# Substitutions in a minibinder against an organic hydroperoxide resistance protein

The target is the organic hydroperoxide resistance protein of Amycolatopsis camponoti.

Target sequence: MEGGRLAHGRASGRARSADGTLQLDFRLPAELGGEGGGTTPEQLFAAGYAASFHATLSVLARETGADPAALTVTVTVAVGPDPAGAGSVLRTEIAVAWPGVGDVRRLVERAKTLCPYAKLG

Starting binder: QRFIIQSPEEARLFLRAMEEIRRLVRELRREGGLSLEDKKALVRAAINSYKDLSPEVKARMIESAEFYLEGGISLATILFEPLQ

The predicted pose of the binder on its target:
Amino acid sequence: MEGGRLAHGRASGRARSADGTLQLDFRLPAELGGEGGGTTPEQLFAAGYAASFHATLSVLARETGADPAALTVTVTVAVGPDPAGAGSVLRTEIAVAWPGVGDVRRLVERAKTLCPYAKLG
Amino acid sequence: QRFIIQSPEEARLFLRAMEEIRRLVRELRREGGLSLEDKKALVRAAINSYKDLSPEVKARMIESAEFYLEGGISLATILFEPLQ
Repeated sequence: MEGGRLAHGRASGRARSADGTLQLDFRLPAELGGEGGGTTPEQLFAAGYAASFHATLSVLARETGADPAALTVTVTVAVGPDPAGAGSVLRTEIAVAWPGVGDVRRLVERAKTLCPYAKLG
Repeated sequence: QRFIIQSPEEARLFLRAMEEIRRLVRELRREGGLSLEDKKALVRAAINSYKDLSPEVKARMIESAEFYLEGGISLATILFEPLQ
């Protein structure tokens, strides 16, 4: 199963919340040999991570008086071969934009220790 | 990996640029006539050509793109912005 297209075993499907506020059509992405046009588990994870990290930073900012209205969080999720062994490695990257905050890096490091998603991996 | 983007405007450009780079990498991975180092050189040149991305953001994009050329797959880049 070369090229990764058929190696993942993913099926298309639909996720729904009981209250109807979330409906997602999951489709195999083009990067994995699919047709695309839907949601991926990695997109959903990245969106949840970005929202959770944003919320954590917003709480910390209230301690310093910073305004979370200008805060954005971007999460990138990638998967690939483990260079040190067999199998795959998942990589996440978090990018924070917060103009007017002088100590953004320190807040980001604190948020890593507090954010539930950051503790998952 | 964590890094700082200088503004929400740069964050939006980063999102678009990452999508453009993903497409370029996908095309380059199909290209059998180029070495891996040549593919990396082309991707670095493309990333460095963005005028409105900071050096820190460009450095992180290069690291990610090289991972993708070596067999990695970028499956999501998601920007969260508060509602106005």

Every structure and ranking here comes from computational prediction, with no assay behind it.

## p.Arg22Lys

Q: What does p.Arg22Lys do in the binder's first helix?

A: The mutant ranks level with the starting design, which remains the baseline. Lysine keeps the charge but not the salt bridge to target Glu31, and binder Arg26 loses its bridge there too. These pairings seem dispensable.

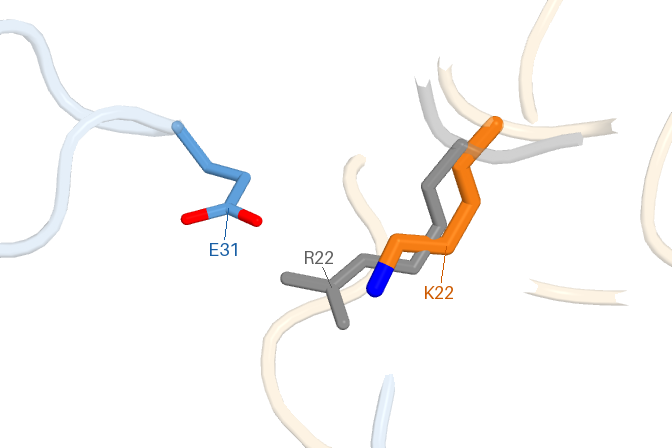
The p.Arg22Lys site with target Glu31, showing the old side chain in gray, the new in orange and the target in blue. In every panel, a dashed line is a polar contact in that particular model; the text goes by what most predictions agree on, which may be fewer bonds.

## p.Leu79Asn

Q: How does p.Leu79Asn fare in the binder's second strand?

A: The rank hardly moves, and the baseline stays. Leucine packs against target Thr72, whereas asparagine hydrogen-bonds to target Thr74. Threonine offers both a methyl and a hydroxyl, which may let either side chain suit this surface.

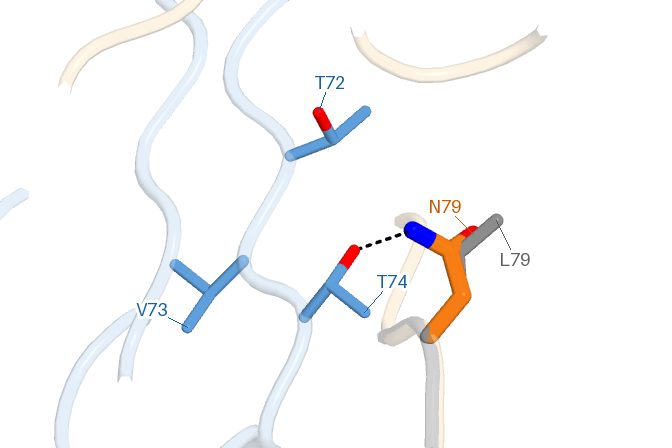
Substitution p.Leu79Asn beside target Thr72, Val73 and Thr74.

## p.Arg2His

Q: What follows from p.Arg2His in the binder's first strand?

A: It ranks higher and becomes the baseline. Arginine packs on target Val108 and Lys112 and pairs with Glu109, but Lys112 shares its charge. Histidine instead packs against and hydrogen-bonds to target Tyr49, while binder Phe3 shifts its backbone pairing along the target strand. Relief of repulsion and the new aromatic contact may both help.

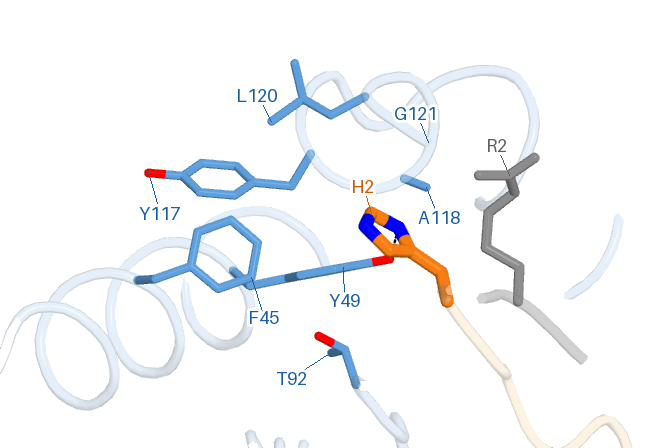
Substitution p.Arg2His near target Tyr49, Thr92 and Ala118, with the old binder superposed on the new pose.

## p.Arg22Gln

Q: Where does p.Arg22Gln, in the first helix, leave the design?

A: Lower than the baseline, so it is dropped. Arg22 now only grazes target Thr76, and glutamine finds no lasting partner. Since lysine is tolerated, positive charge may matter, though the direct contacts explain little.

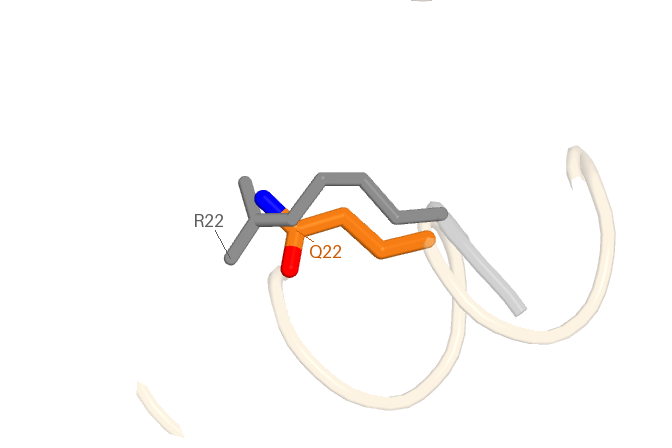
The p.Arg22Gln site, old binder superposed on the new pose, with no target residue near enough to draw.

## p.Phe3Val

Q: How does the first strand respond to p.Phe3Val?

A: The mutant ranks lower and is set aside. Phe3 makes backbone hydrogen bonds with target Thr92 and Ile94, while valine packs on target Ile94 and Val108 without those bonds. The new packing apparently fails to repay the altered strand pairing.

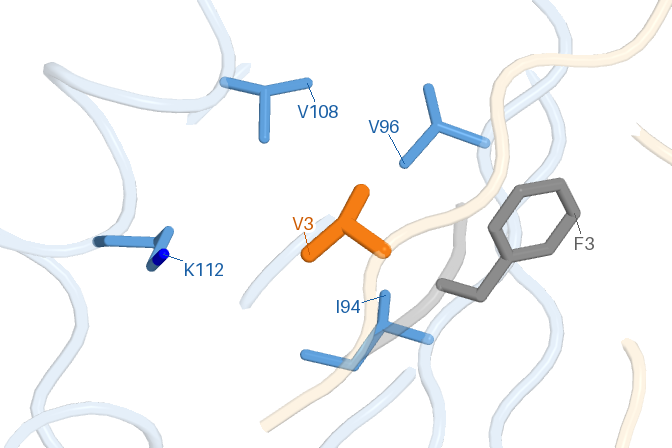
Substitution p.Phe3Val among target Ile94, Val96, Val108 and Lys112, with the old binder superposed on the new pose.

## p.Ala11Ile

Q: What comes of p.Ala11Ile in the first helix?

A: A lower rank, so alanine stays. It rests on target Ala95, whereas isoleucine meets target Ala97. A bulky, branched residue may fit poorly between the helix and the target's sheet.

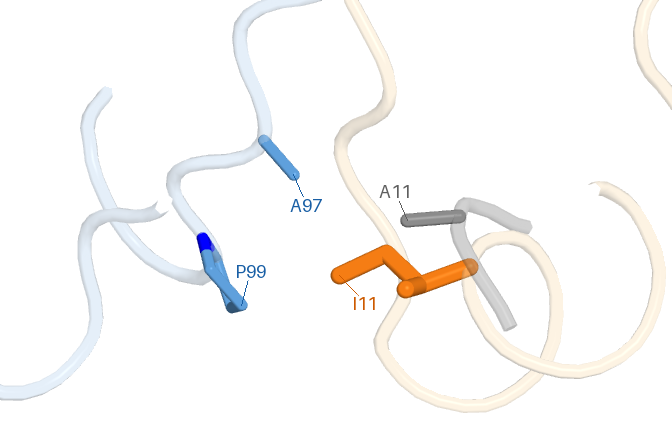
Substitution p.Ala11Ile near target Ala97 and Pro99, with the old binder superposed on the new pose.

## p.Ser64Asp

Q: What is the effect of p.Ser64Asp in the binder's third helix?

A: The baseline ranks higher and is kept. Serine hydrogen-bonds to target Glu93. Aspartate gains a salt bridge with target Arg91 but brings its negative charge close to Glu93, and that repulsion plausibly outweighs the gain.

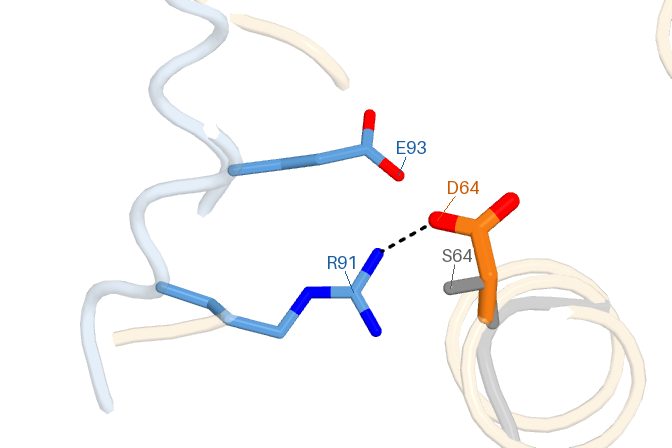
Substitution p.Ser64Asp beside target Arg91 and Glu93, with the old binder superposed on the new pose.

## p.Phe14Asn

Q: How does p.Phe14Asn, in the first helix, compare?

A: It ranks lower and is discarded. Phenylalanine packs against target Glu93, while the small, polar asparagine holds no stable contact. Binder Phe67 also leaves target Val89. The ring probably supplies surface coverage that an amide cannot.

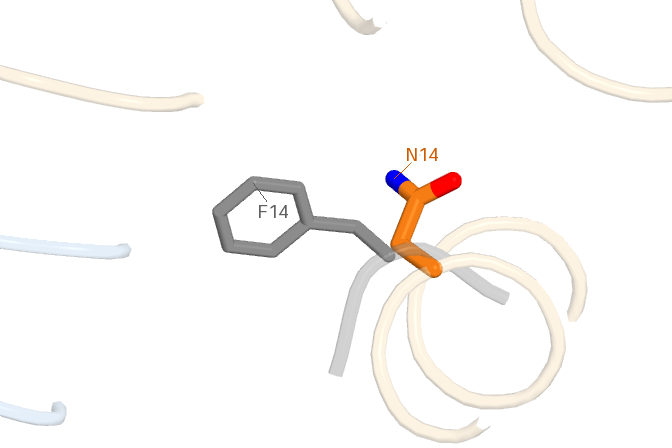
The p.Phe14Asn site, old binder superposed on the new pose, with no target residue in drawing range.

## p.Glu81Ile

Q: What happens with p.Glu81Ile in the binder's C-terminal loop?

A: The design ranks lower, so Glu81 remains. Glutamate merely brushes target Leu71 and Thr72, and isoleucine makes no persistent contact. A hydrophobic side chain left without a partner is a possible cost.

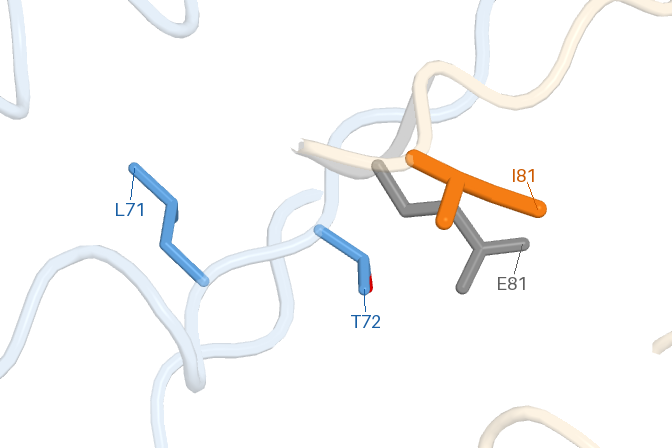
Substitution p.Glu81Ile near target Leu71 and Thr72.

## p.Ala76Val

Q: What does p.Ala76Val do in the second strand?

A: This mutant ranks higher and replaces the baseline, carrying His2 with it. Both residues pack on target Glu42 and Gln43 and share backbone hydrogen bonding with target Val77. Valine favors strand geometry and may fill the site better. The pose also shifts: binder His2 gains packing on target Ile94 and Val108, and binder Glu63 and Ser64 lose polar contacts, so the benefit need not be local.

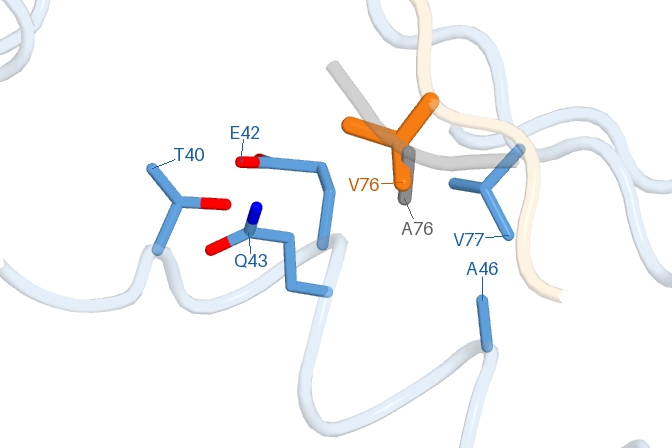
Substitution p.Ala76Val with target Thr40, Glu42, Gln43, Ala46 and Val77.

## p.Ile73Gly

Q: And p.Ile73Gly, earlier in the same strand?

A: It ranks lower, leaving the baseline in place. Glycine keeps the backbone bond to target Val79 but loses isoleucine's packing on target Leu32, Val79 and Gly80. Backbone pairing alone seems insufficient at this hydrophobic patch.

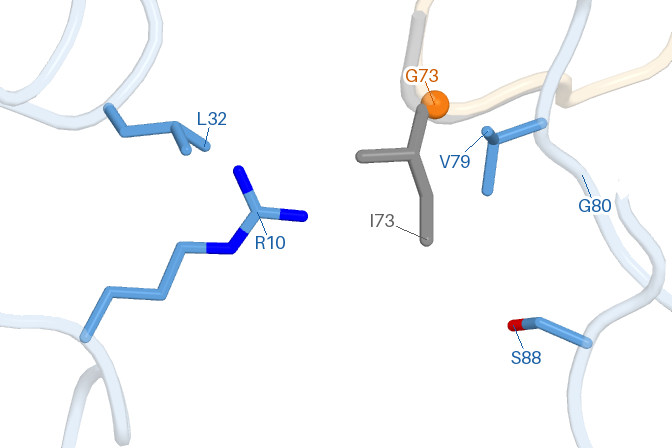
Substitution p.Ile73Gly beside target Leu32, Val79 and Gly80.

## p.Glu81Leu

Q: How does p.Glu81Leu fare in the C-terminal loop?

A: The rank is lower, and glutamate is retained. In this baseline it packs on target Thr72, while leucine has no regular partner. Binder Pro8 and Leu79 also lose Thr72, and binder Pro82 loses target Ala69. Together with isoleucine, this suggests a position better left polar.

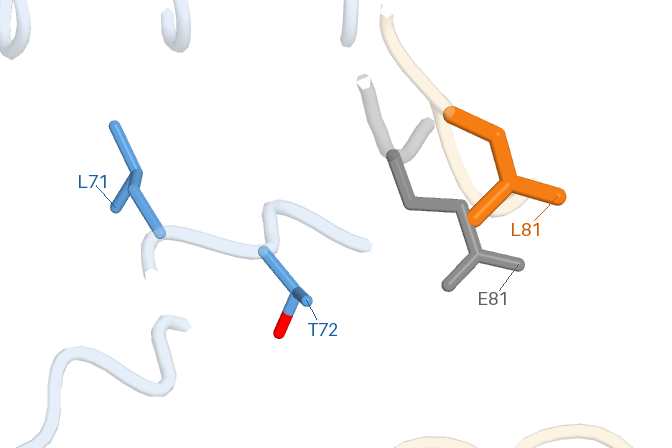
Substitution p.Glu81Leu near target Leu71 and Thr72.

## p.Leu79Glu

Q: What does the second strand make of p.Leu79Glu?

A: The mutant ranks far lower and is dropped. Leucine's packing on target Thr72 gives way to glancing contact with target Thr72, Val73 and Thr74, and binder Pro8 loses Thr72 as well. Neutral asparagine is tolerated on an earlier baseline, so an unpaired charge is a likelier problem than polarity.

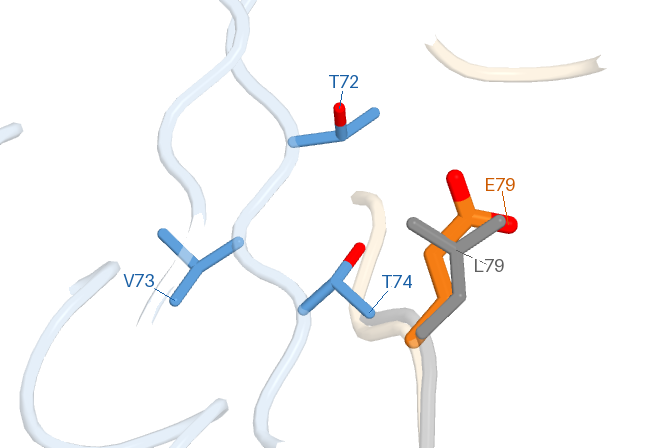
Substitution p.Leu79Glu facing target Thr72, Val73 and Thr74.

## p.Gln1Leu

Q: What does p.Gln1Leu change at the binder's N-terminus?

A: The rank is essentially unchanged, so Gln1 stays. Leucine preserves the backbone bond with target Ile94 and adds packing on target Glu93. In this pose, the glutamine amide appears unnecessary.

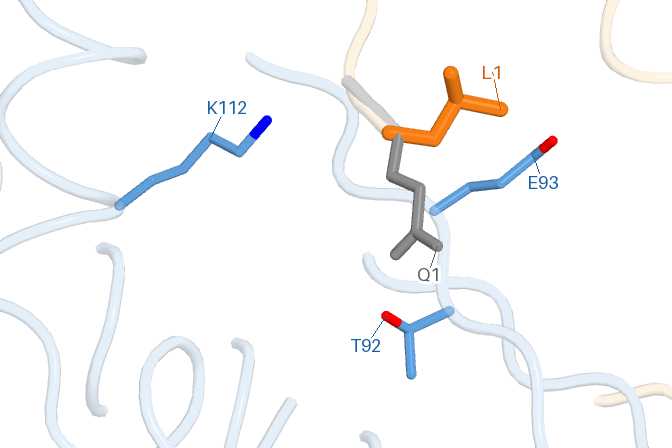
Substitution p.Gln1Leu with target Thr92, Glu93 and Lys112.

## p.Gln1Asn

Q: How about p.Gln1Asn at the same position?

A: It ranks far lower and is not kept. The backbone bond moves from target Ile94 to Thr92, and binder Ile4 loses its packing on target Val104. Because leucine is tolerated and keeps the original pairing, the cost may lie in a slip of the strand.

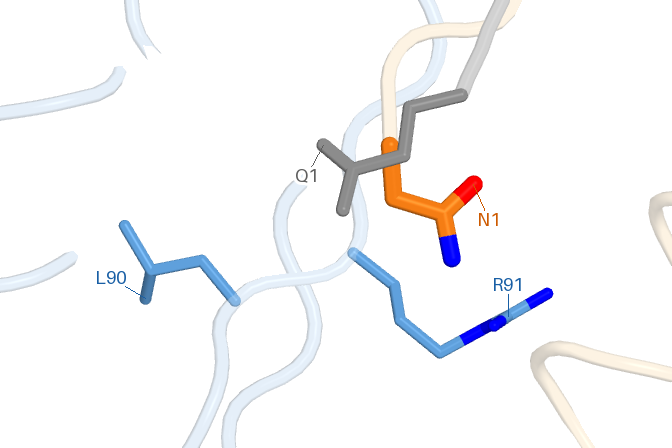
Substitution p.Gln1Asn near target Leu90 and Arg91, with the old binder superposed on the new pose.

## p.Ala11Tyr

Q: Where does p.Ala11Tyr, in the first helix, rank?

A: Lower than the baseline, which stands. Alanine only skims target Thr72, Thr74 and Ala97. Tyrosine packs on Thr72 and Ala97 and hydrogen-bonds to Thr74, but binder Pro8 loses Thr72 and binder Arg22 loses its salt bridge to target Glu31. As with isoleucine, added bulk may disturb how the helix sits.

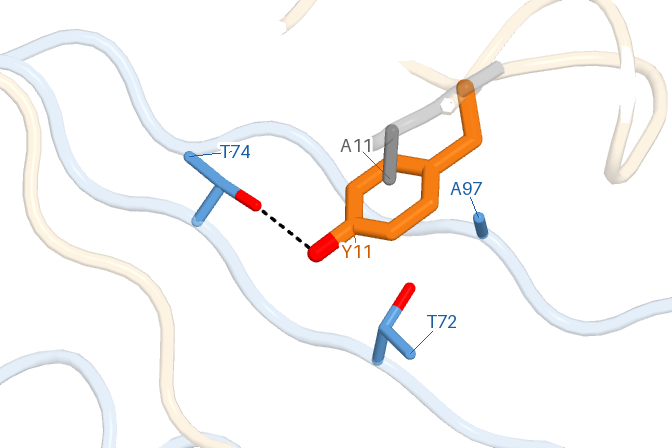
Substitution p.Ala11Tyr against target Thr72, Thr74 and Ala97.

## p.Pro8Ala

Q: What results from p.Pro8Ala in the first helix?

A: A far lower rank, so proline stays. It packs on target Thr72 and Pro99, while alanine reaches only Pro99. The pose shifts, taking binder Gln1 and His2 off target Ile94. Proline's rigid ring may help set the angle between the helix and the preceding strand.

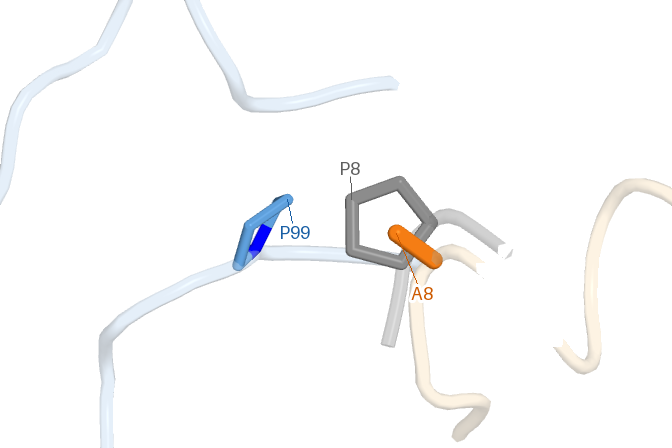
Substitution p.Pro8Ala beside target Pro99, with the old binder superposed on the new pose.

## p.Ile4Leu

Q: How does p.Ile4Leu compare in the first strand?

A: The mutant ranks about even with the baseline, which is kept. Both isomers pack on target Val104 and Arg105, suggesting that hydrophobic bulk matters more here than branching.

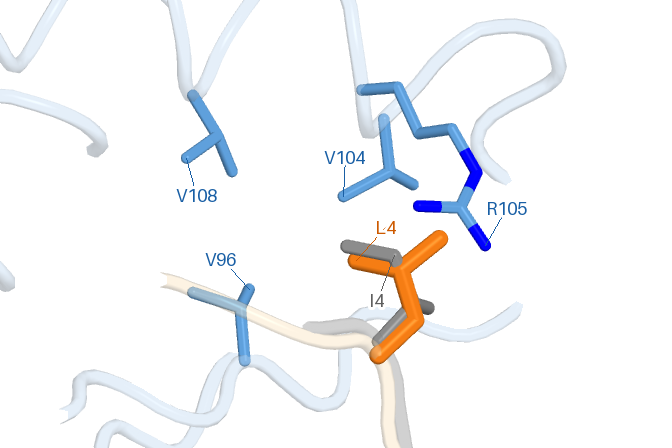
Substitution p.Ile4Leu among target Val96, Val104, Arg105 and Val108.

## p.Arg26Val

Q: What does p.Arg26Val do in the first helix?

A: It ranks higher and becomes the baseline. Valine gives up the salt bridge to target Glu31 but still packs against that residue. Meanwhile the first strand rearranges: binder Gln1 hydrogen-bonds to target Tyr49 and the Ala118 backbone, and binder His2 pairs with the backbone of target Thr92. This distant change may contribute, since the local contacts do not explain the gain.

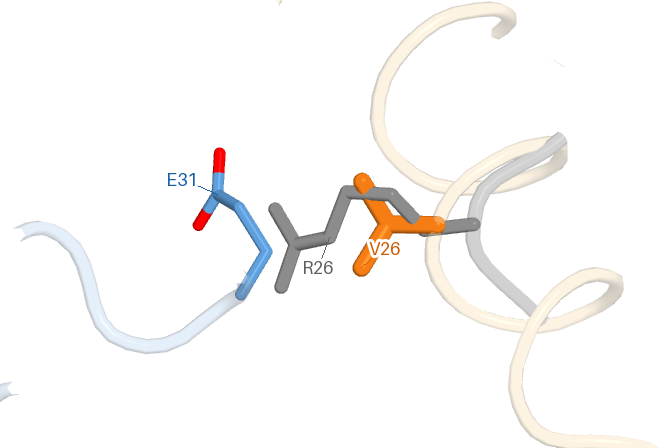
Substitution p.Arg26Val beside target Glu31.

## The resulting design

The best design is p.Arg2His/p.Arg26Val/p.Ala76Val. It ranks far higher than the start, and its interface is predicted with confidence.

Final binder: QHFIIQSPEEARLFLRAMEEIRRLVVELRREGGLSLEDKKALVRAAINSYKDLSPEVKARMIESAEFYLEGGISLVTILFEPLQ

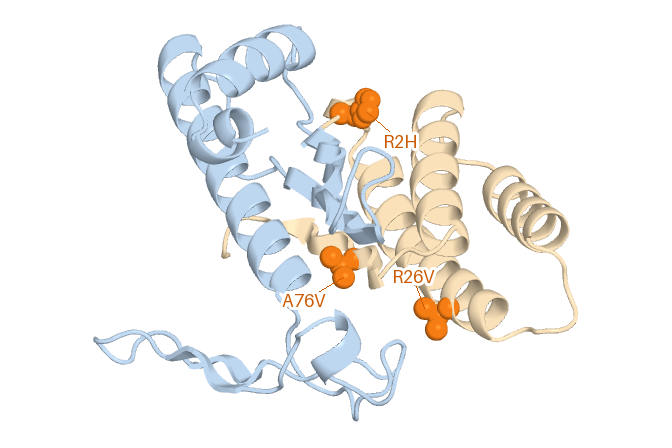
The final complex, with the target in pale blue, the binder in pale orange and the substituted side chains as orange spheres.

## What this target wants from a binder

The predictions favor two binder strands that pair with the target's own strands and add hydrophobic packing. In the final model, binder His2, Ile4 and Gln6 bond along the backbone of target Thr92, Ile94 and Val96. Binder Phe3 packs on target Phe53, Ile94, Val108 and Lys112, and binder Ile5 on target Val104, Arg105 and Val108. This strand shifts readily, and the favored choices are glutamine or leucine at position 1, histidine at 2, phenylalanine at 3, and isoleucine or leucine at 4.

The second strand pairs with target Val73, Val75, Val77 and Val79. It does best with isoleucine at binder position 73, valine at 76 and an uncharged residue at 79. Binder Ile78, Phe80 and Pro82 cover the target helix from Ala46 to His54, and Phe67 packs near target Val79 and Arg91, though none of these is tested by substitution.

Elsewhere in the binder, the predictions favor proline at 8, a small residue at 11, an aromatic ring at 14, a positive charge at 22, valine over arginine at 26 and glutamate at 81. They disfavor asparagine at 1, glycine at 73, acids at 64 or 79, bulk at 11, and isoleucine or leucine at 81. An added salt bridge or hydrogen bond does not by itself promise stronger predicted binding.